# Antibody Fv against a Colwelliaceae cupin domain-containing protein

The target is a cupin domain-containing protein from Colwelliaceae. Residues are numbered sequentially along each chain shown.

Target sequence: MSAIRLAPGASIADHIRYEEEVVFVHQGTLIMTVDGQQVELTKGDNFSTPINAVRSFSNHGEQDAMAYITRRTNSPKKPSFI

Starting antibody, heavy-chain and light-chain variable domains: VH: EVQLVESGGGLVQPGGSLRLSCAASEFTVGFYRMSWVRQAPGKGLEWVSVIRPNGNTIYADSVKGRFTISRDNSKNTLYLQMNSLRAEDTGVYYCARELHTSFRYWGQGTLVTVSS VL: DIQMTQSPSSLSASVGDRVTITCQASQDIEDFLNWYQQKPGKAPKLLIFDTDPPRTGVPSRFSASGSGTDFTFTISSLQPEDIATYYCHQGWITPPTFGQGTRLEIK

This is the structural model for those sequences.
């Protein structure tokens, strides 16, 4: 399990993962773009991203966006960045 | 082999402007994430700005509103327009081509000195 | 911004010594941690990206490990040509940030 904390205006660039990921937001508003579609996640929301989807994360709000990410492996493959 | 050559550095007074160029060879600048990274004399490295293949640009807070990254694909050249320069902008400016989350290829750097 | 803290800031060691430099991120960056070598008057050179085995053309004595917030860079047997400043760098979350550097000298 890993965690992300995006300050206002911070982002993670488009990349592809080779494991299913579940994102759970516990603070702020996290914008995910998944295969070109934007999904807004707020406190208590979770979202599962499929294998091979192109995803990115951003925070357009005024407070930190904080989430946990889980994967079905302890040895995830390196993502491919686009 | 991939090469990046910076130019346009020099001495400028505070509040002045300068435009840096980075000529690229062996690849097309518009196909890669291209960044400027600077280093004050005797100090560490500081990322300045990136332009992505889709044209999206991002800036460090310290330069936001004063610096503009751009490219000209017909000249295969990356630019950094620096306005309202401050003494703390003094340093060597490198252009870099990104690989994954890293800076794989670097130019030799061009020195910018902001001094009255 | 994610603060990257290297230790030590400077280091003197003898040829043949094992050298270890650490880098700590102020928050989880997974394994997206990169290492650069910079010799005086030269641009930085990427040695290791995403905490992976050294790049082709990088001597096998250089290695890195870690994930999350704590990372280690190791030179297994220091050579005279390894005199440089070493930087860690995260490129996972904008803005990309560097450690303050570790200056390595030969005794």
């Amino acid at each position: 399990m890993s965690a992300i904390r995006l300050a206002p205006g911070a982002s993670i660039a488009d990349h592809i993962r080779y494991e299913e990921e579940v994102v759970f937001v516990h603070q702020g508003t996290l914008i995910m773009t998944v295969d070109g579609q934007q999904v807004e996640l707020t406190k208590g929301d979770n979202f599962s991203t499929p294998i091979n989807a192109v995803r990115s994360f951003s925070n357009h709000g005024e407070q930190d966006a904080m989430a946990y990410i889980t994967r079905r492996t302890n040895s995830p493959k390196k993502p491919s960045f686009i | 082999e991939v090469q990046l050559v910076e130019s346009g550095g020099g001495l400028v007074q505070p509040g002045g402007s300068l435009r840096l160029s980075c000529a690229a060879s062996e690849f097309t600048v518009g196909f890669y994430r291209m960044s400027w990274v600077r280093q004050a004399p005797g100090k560490g490295l500081e990322w300045v700005s990136v332009i992505r293949p889709n044209g999206n640009t991002i800036y460090a807070d310290s330069v936001k509103g004063r610096f503009t990254i751009s490219r000209d694909n017909s000249k295969n050249t990356l630019y950094l327009q620096m306005n309202s320069l401050r003494a703390e902008d003094t340093g060597v400016y490198y252009c870099a081509r990104e690989l994954h989350t890293s800076f794989r290829y670097w130019g030799q750097g061009t020195l910018v000195t902001v001094s009255s | 911004d994610i603060q990257m803290t290297q230790s030590p800031s400077s280091l003197s060691a003898s040829v043949g010594d094992r050298v270890t430099i650490t880098c700590q991120a102020s928050q989880d960056i997974e394994d997206f941690l990169n290492w650069y070598q910079q010799k005086p008057g030269k641009a930085p050179k990427l040695l290791i990206f995403d905490t992976d085995p050294p790049r082709t053309g990088v001597p096998s004595r250089f290695s890195a490990s870690g994930s999350g917030t704590d990372f280690t860079f190791t030179i297994s047997s220091l050579q005279p040509e390894d005199i440089a400043t070493y930087y860690c760098h995260q490129g996972w979350i904008t803005p990309p940030t560097f450690g303050q550097g570790t200056r390595l000298e030969i005794k």

Every structure and every outcome on this page is computed by a prediction model, and none has been tested at the bench.

## 1. Light-chain E30R

The first mutant changes light-chain E30, in CDR-L1. In the starting design, which serves as the first reference, E30 hydrogen-bonds to target S2, packs against it, and forms salt bridges with target R17 and R71.

With E30R, the binder is predicted to bind the target far less tightly, so the reference stays as it is. The modelled mutant has no pose reliable enough to show new contacts. The likely reason is charge: the replacement puts a positive side chain where two target arginines already sit, so attraction probably turns into repulsion.

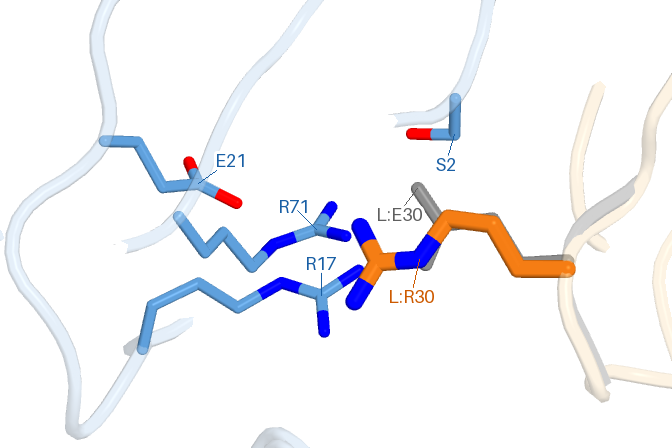
Close-up of light-chain E30R laid onto the earlier design's pose, with the old side chain in gray, the new one in orange and target residues S2, R17, E21 and R71 in blue. Each close-up shows one of several predicted models, with close polar atoms joined by dashes; some don't hold up in repeat predictions, and the text doesn't count them.

## 2. Light-chain D28S and D31A

This mutant carries two replacements in CDR-L1. Light-chain D28 lies at the edge of the interface, only grazing target S2 and A3. Light-chain D31 forms a salt bridge with target K78.

Relative to the reference, D28S and D31A together are predicted to make the interaction with the target much weaker, and neither is kept. No trustworthy pose emerges, so new contacts can't be described. Both replacements remove a negative charge, and D31A also removes the partner of K78, which may explain the loss. Because the two arrive together, the cost can't be assigned to either one.

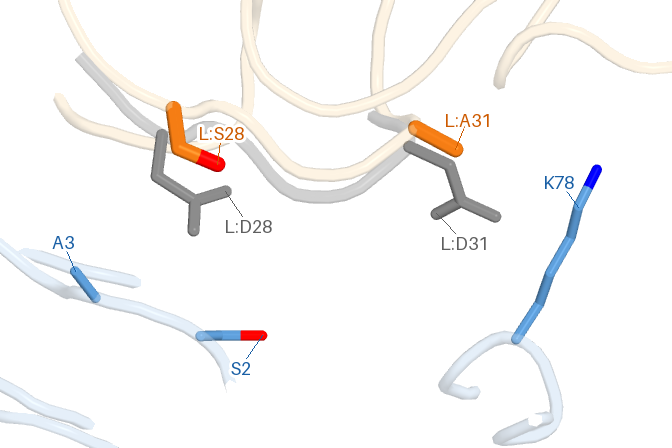
Close-up of light-chain D28S and D31A, with target residues S2, A3 and K78.

## 3. Light-chain Q27D

Light-chain Q27 sits near the start of CDR-L1. Its side chain hydrogen-bonds to the backbone of target R5. The replacement is aspartate, which is shorter and negatively charged.

When Q27D is introduced into the reference, predicted binding to the target is greatly weakened, and the reference is unchanged. The model doesn't place the mutant confidently, so the fate of the bond to R5 is unknown. One plausible reason is reach: the shorter side chain may not extend far enough to replace what glutamine does.

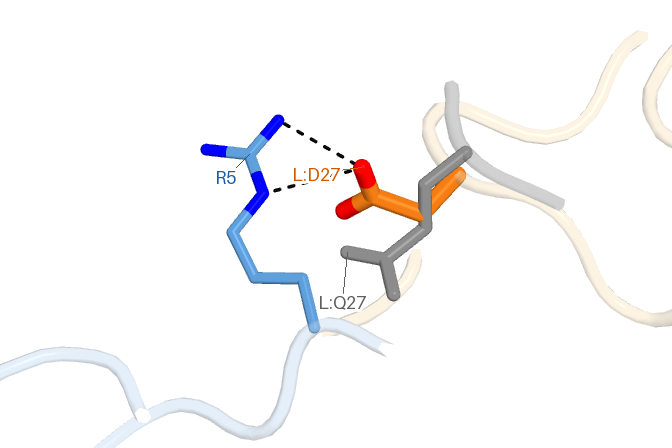
Close-up of light-chain Q27D, with target residue R5.

## 4. Light-chain Q27W

The same position is tried with a very different side chain. In the reference, light-chain Q27 still makes its side-chain hydrogen bond to the backbone of target R5. Tryptophan is much larger, aromatic and mostly nonpolar.

If the binder takes on Q27W, its engagement with the target will likely be severely impaired, and Q27 stays. Again there is no dependable pose to read. Tryptophan has no amide group like glutamine's and needs far more room, so it probably can't stand in for the original contact.

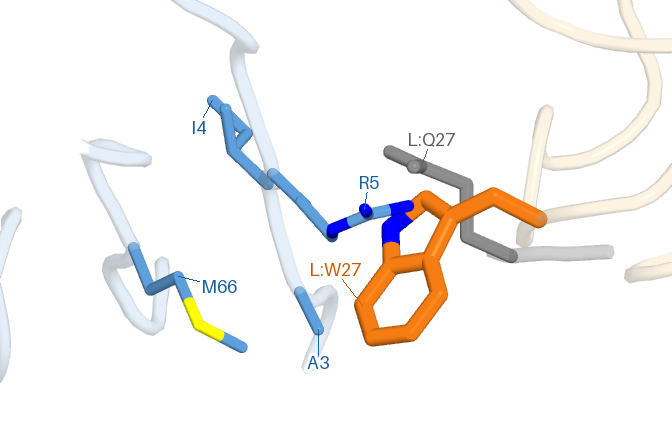
Close-up of light-chain Q27W, with target residues A3, I4, R5 and M66.

## 5. Light-chain D52R

Light-chain D52, in CDR-L2, packs against target K78 and forms a salt bridge with it. The replacement reverses its charge.

The D52R variant is predicted to bind the target less tightly than the reference, and it is not carried forward. The mutant's placement is too uncertain to list contacts. Arginine and lysine are both positively charged, so repulsion at K78 is the likely problem.

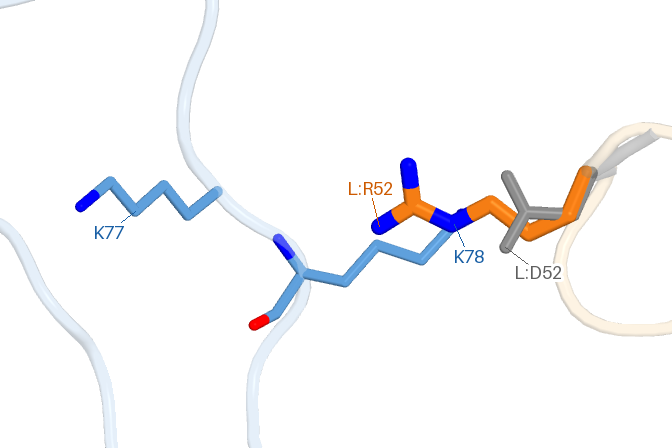
Close-up of light-chain D52R laid onto the earlier design's pose, with target residues K77 and K78.

## 6. Heavy-chain T101W

Heavy-chain T101 is in CDR-H3, where it packs against target F81. The replacement exchanges a small side chain for the largest one available.

With T101W, the binder is predicted to bind the target far less tightly, so T101 remains in the reference. No reliable pose is available for the mutant. An aromatic residue beside F81 might sound attractive, but tryptophan's bulk probably doesn't fit in the space that threonine fills.

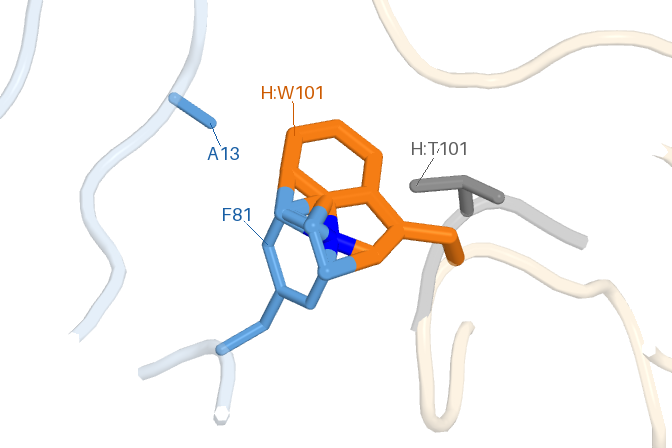
Close-up of heavy-chain T101W, with target residues A13 and F81.

## 7. Light-chain F32Y

Light-chain F32, in CDR-L1, packs against target P79 and F81. Tyrosine keeps the aromatic ring and adds a hydroxyl group.

Relative to the reference, F32Y is predicted to make the interaction with the target weaker, and F32 is retained. The model gives no confident view of the new side chain. The added polar group may be poorly suited to the nonpolar surroundings of P79 and F81.

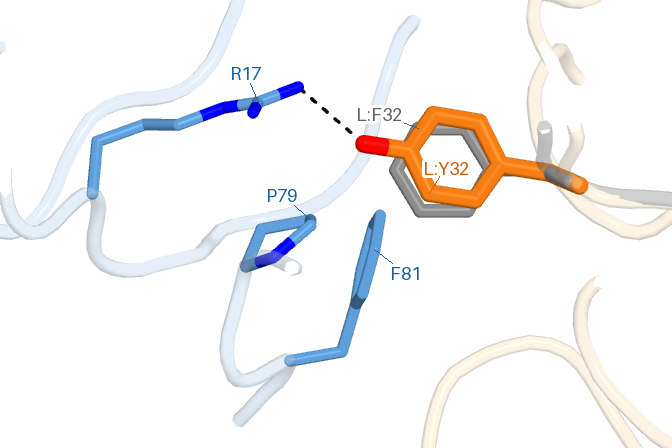
Close-up of light-chain F32Y, with target residues R17, P79 and F81.

## 8. Heavy-chain P53I and N54R

This mutant has two neighboring replacements in CDR-H2. In the reference, neither heavy-chain P53 nor heavy-chain N54 holds a steady contact with the target.

When P53I and N54R are introduced into the reference, predicted binding to the target is greatly improved, and the double mutant becomes the new reference. I53 now packs against target I82, while R54 forms a salt bridge with target D14. A nonpolar pairing and an opposite-charge pairing thus appear where there was no steady contact, which probably accounts for the gain. How much each replacement contributes is unknown, since they are only tried together.

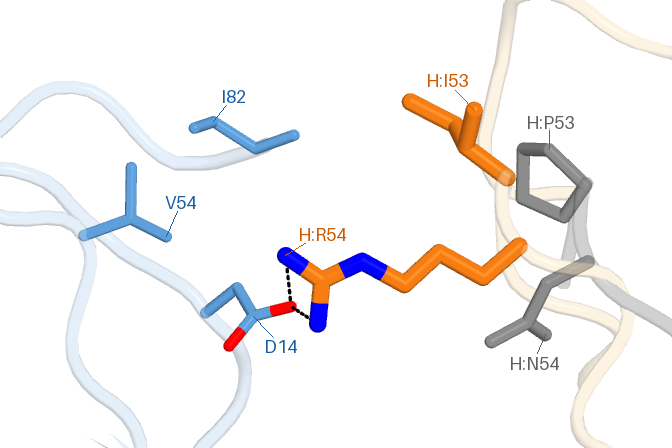
Close-up of heavy-chain P53I and N54R, with target residues D14, V54 and I82.

## 9. Light-chain T94V

Light-chain T94, in CDR-L3, is bound closely to target S11. The two backbones hydrogen-bond to each other, and the threonine side chain hydrogen-bonds to both the backbone and the side chain of S11. Valine is similar in size but lacks the hydroxyl.

If the binder takes on T94V, its engagement with the target will likely be impaired, and T94 stays. V94 keeps the backbone pairing and packs against S11, but its side chain can't form the hydrogen bonds. That loss is the likely reason. There are shifts elsewhere too: light-chain D28 and E30 lose hydrogen bonds to the A3 backbone and to S2, and heavy-chain R52 gives up packing on A13 for a hydrogen bond to the I82 backbone.

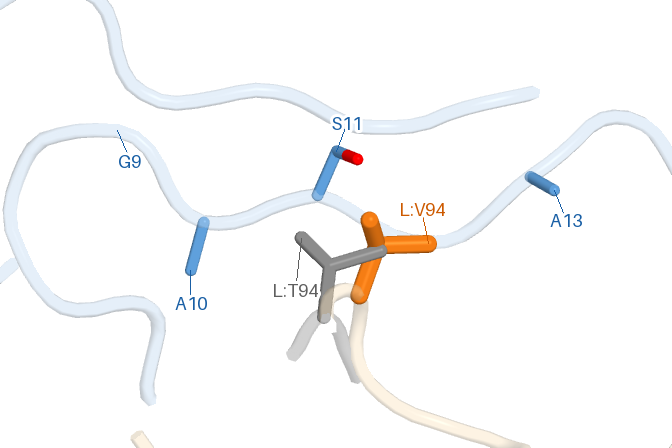
Close-up of light-chain T94V, with target residues G9, A10, S11 and A13.

## 10. Heavy-chain H100D

Heavy-chain H100 is in CDR-H3, next to T101. It makes only marginal contact with target P79, S80 and F81.

The H100D variant is predicted to bind the target more tightly than the reference, and it becomes the new reference. The D100 side chain hydrogen-bonds to the backbone of target F81 and also packs against that residue. Heavy-chain R52 gains a hydrogen bond to S11 as well. The likely reason is that the smaller, acidic side chain replaces a loose contact with a defined polar one.

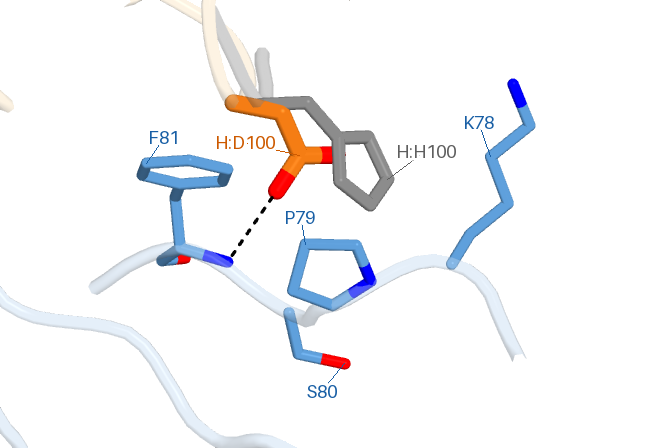
Close-up of heavy-chain H100D, with target residues K78, P79, S80 and F81.

## 11. Light-chain T94E

Light-chain T94 is replaced again, now in the reference that carries H100D. It still has its backbone pairing with target S11 and its side-chain hydrogen bonds to the backbone and side chain of S11. Glutamate is longer and negatively charged.

With T94E, the binder is predicted to bind the target less tightly, so the reference keeps threonine. E94 retains the backbone pairing and a side-chain hydrogen bond to S11, and it packs against A13, but the bond to the S11 backbone is gone. Hydrogen bonds from heavy-chain R52 to S11, light-chain D28 to the A3 backbone and light-chain E30 to S2 also disappear. The larger side chain probably disturbs a snug arrangement.

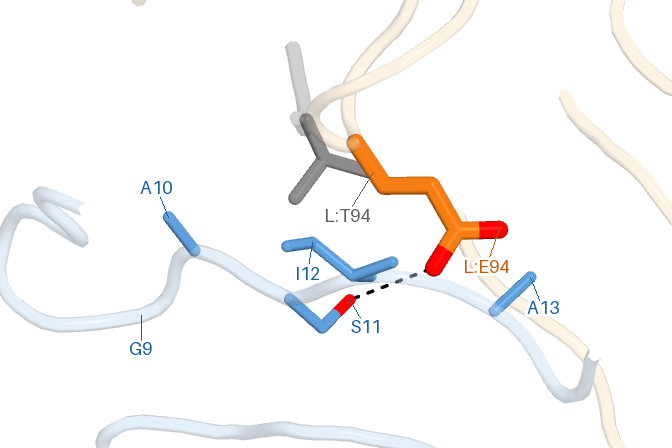
Close-up of light-chain T94E, with target residues G9, A10, S11, I12 and A13.

## 12. Light-chain I93F

Light-chain I93, in CDR-L3, packs against target L6 and I12. Phenylalanine is also nonpolar, but bulkier and aromatic.

Relative to the reference, I93F is predicted to make the interaction with the target much weaker, and I93 is kept. The mutant's pose is not clear enough to interpret. Since both residues are nonpolar, size and shape are the likelier cause: the ring may be too large for the space next to L6 and I12.

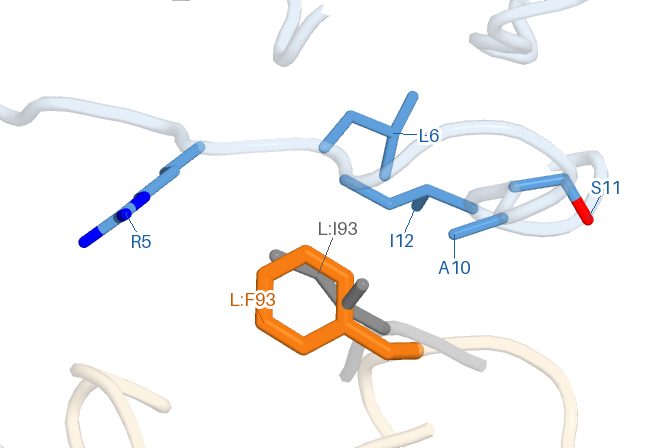
Close-up of light-chain I93F, with target residues R5, L6, A10, S11 and I12.

## 13. Heavy-chain R52Y

Heavy-chain R52, in CDR-H2, hydrogen-bonds to target S11 and packs against target A13 in the current reference. Tyrosine replaces its flexible, charged chain with an aromatic ring.

When R52Y is introduced into the reference, predicted binding to the target is improved, and the mutant becomes the new reference. Y52 still packs against A13 but doesn't take over the hydrogen bond to S11. The contact list alone therefore doesn't explain the gain. A neutral aromatic side chain may simply suit small, nonpolar A13 better than a charged one.

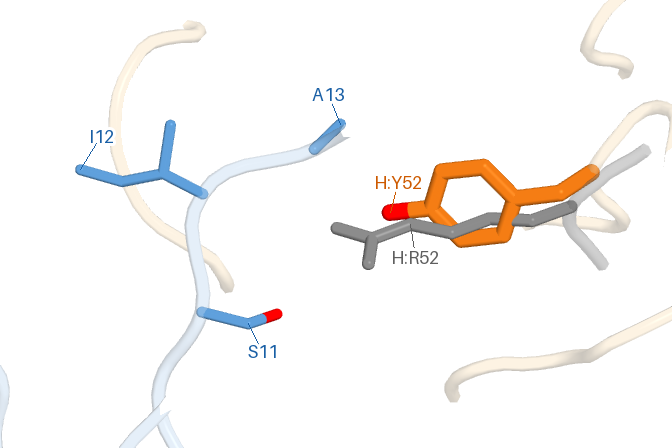
Close-up of heavy-chain R52Y, with target residues S11, I12 and A13.

## 14. Light-chain F32H and T94E

This mutant combines two light-chain replacements. F32, in CDR-L1, packs against target P79 and F81. T94, in CDR-L3, has its backbone pairing and side-chain hydrogen bonds with target S11.

If the binder takes on F32H and T94E, its engagement with the target will likely be severely impaired, and neither is adopted. H32 packs against P79 but no longer against F81. E94 keeps the backbone pairing and a side-chain bond to S11, without the bond to the S11 backbone. Heavy-chain R33 also loses its hydrogen bond to the backbone of I82. Histidine is more polar than phenylalanine, which may weaken the nonpolar contact, but this pair alone doesn't separate the two effects.

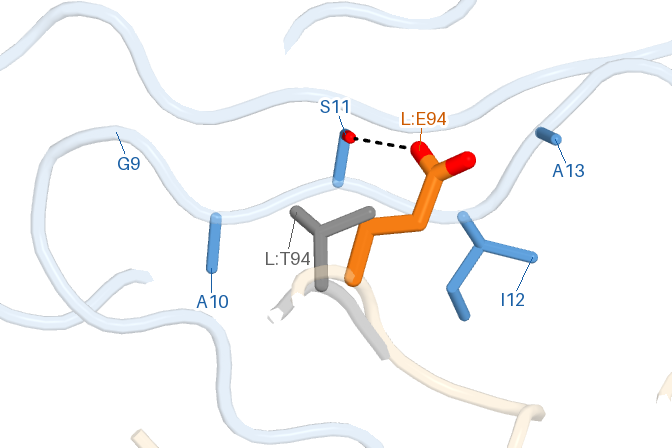
Close-up of light-chain T94E, with target residues G9, A10, S11, I12 and A13.

## 15. Light-chain T94E, with F32 retained

Here T94E is tried alone in the same reference. Light-chain T94 again starts with its backbone pairing and two kinds of side-chain hydrogen bond to target S11.

The T94E variant is predicted to bind the target less tightly than the reference, which stays unchanged. E94 keeps the backbone pairing and a side-chain bond to S11, and packs against S11 and A13. Light-chain E30, however, loses its contacts with S2 and its salt bridge with R71. The longer, charged side chain probably costs more than its extra packing returns. The predicted drop is smaller than for the preceding pair, which suggests that F32H adds a penalty of its own.

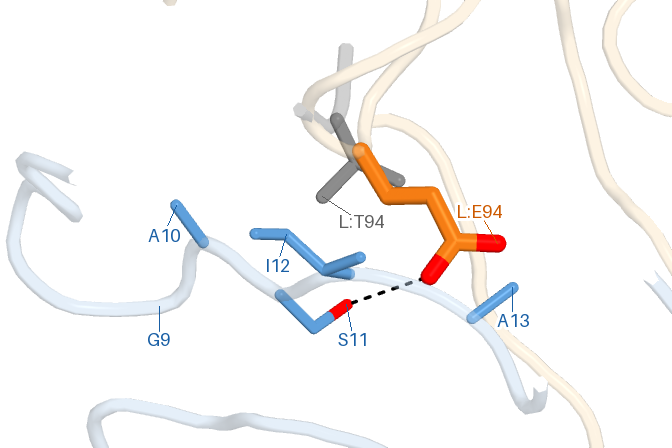
Close-up of light-chain T94E as a single replacement, with target residues G9, A10, S11, I12 and A13.

## 16. Heavy-chain I58Y

Heavy-chain I58, toward the end of CDR-H2, has only a slight contact with target S11. Tyrosine offers a larger surface.

With I58Y, the binder is predicted to bind the target about as tightly, and the reference keeps I58. Y58 packs against S11, yet this extra contact brings no clear predicted benefit. Packing a large ring against a small polar residue may add little.

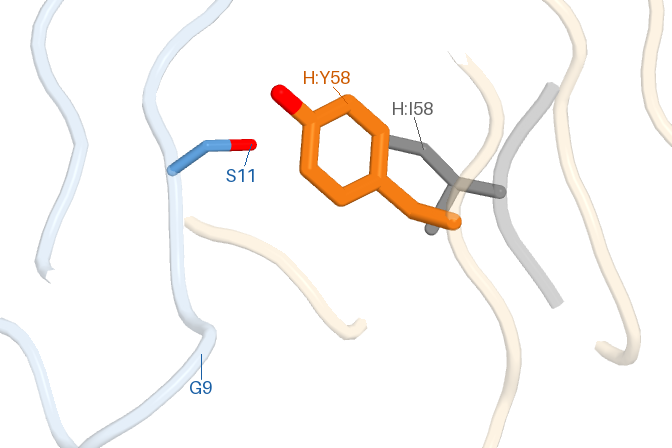
Close-up of heavy-chain I58Y, with target residues G9 and S11.

## 17. Heavy-chain G30S

Heavy-chain G30 is in CDR-H1 and has no steady contact with the target. Serine adds a small polar side chain.

Relative to the reference, G30S is predicted to make the interaction with the target neither clearly stronger nor clearly weaker, and G30 stays. S30 makes no steady contact either, so the small change probably lies too far from the target to matter.

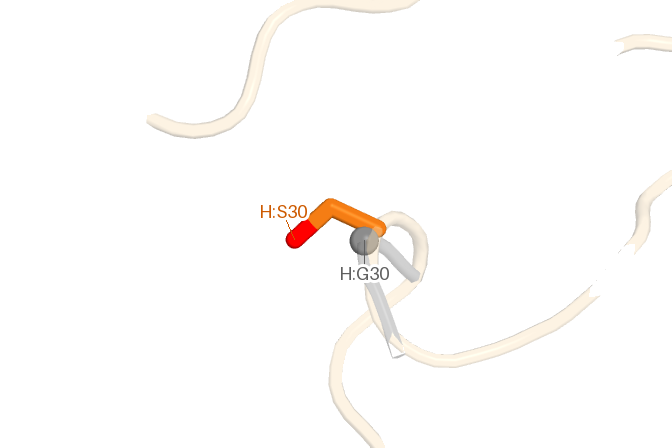
Close-up of heavy-chain G30S, with no target residue close enough to be drawn.

## 18. Light-chain D52T

Light-chain D52, in CDR-L2, packs against target K78 and forms a salt bridge with it. Threonine is neutral, unlike the arginine tried here earlier.

When D52T is introduced into the reference, predicted binding to the target is left essentially unchanged, and D52 remains. T52 only brushes K78, and the salt bridge is gone. Light-chain D31 and D50 also contact K78 in the reference, which may be why losing one negative charge is tolerated.

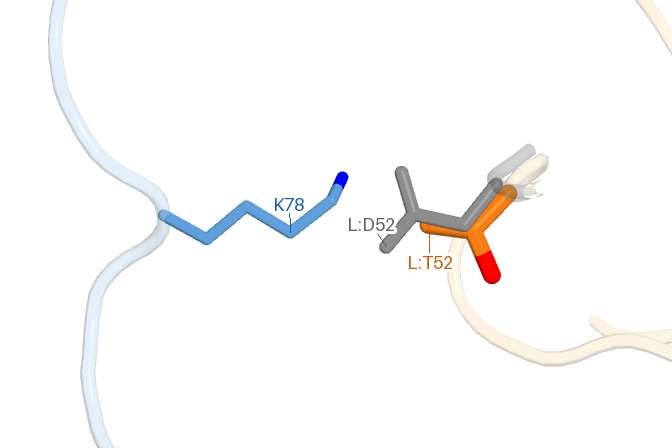
Close-up of light-chain D52T, with target residue K78.

## The final design

The best design is the reference reached with R52Y. It carries heavy-chain R52Y, P53I, N54R and H100D, with the light chain unchanged, and is predicted to bind far more tightly than the starting antibody.

Final antibody, heavy-chain and light-chain variable domains: VH: EVQLVESGGGLVQPGGSLRLSCAASEFTVGFYRMSWVRQAPGKGLEWVSVIYIRGNTIYADSVKGRFTISRDNSKNTLYLQMNSLRAEDTGVYYCARELDTSFRYWGQGTLVTVSS VL: DIQMTQSPSSLSASVGDRVTITCQASQDIEDFLNWYQQKPGKAPKLLIFDTDPPRTGVPSRFSASGSGTDFTFTISSLQPEDIATYYCHQGWITPPTFGQGTRLEIK

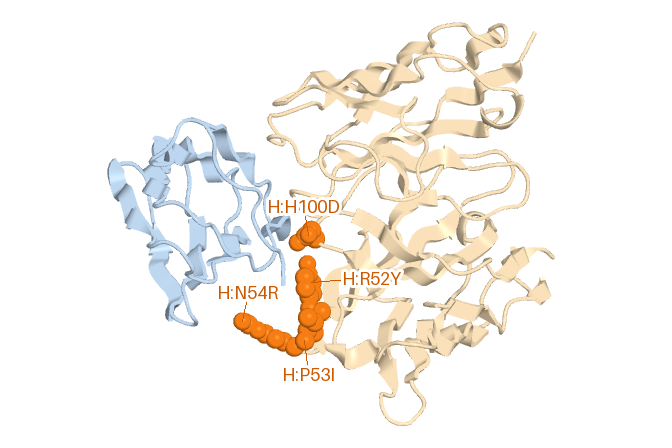
The whole final complex, with the target in pale blue, the binder in pale orange and the side chains that differ from the start shown as orange spheres.

## What this target wants from a binder

On the heavy chain, the predictions favor an aromatic, neutral residue at 52 against target A13, and an acidic one at 100 that hydrogen-bonds to the F81 backbone. They also favor isoleucine at 53 near I82 together with arginine at 54 facing D14, though the value of each alone is untested. Position 101 should stay small, since tryptophan is predicted to be very costly. Positions 30 and 58 appear to have little influence in the replacements tried.

On the light chain, the predictions favor keeping an acidic residue at 30, facing R17 and R71, and glutamine at 27, where both aspartate and tryptophan do badly. Position 32 favors phenylalanine: tyrosine is predicted to be worse, and histidine probably is too. Isoleucine fits better than phenylalanine at 93. Threonine at 94 is predicted to beat both valine, which lacks its hydrogen bonds, and glutamate, which keeps only some of them.

Around K78, the main thing to avoid is positive charge. Arginine at light-chain 52 is predicted to hurt, while neutral threonine is tolerated. Removing the acids at 28 and 31 together looks very costly, but which one matters more remains open.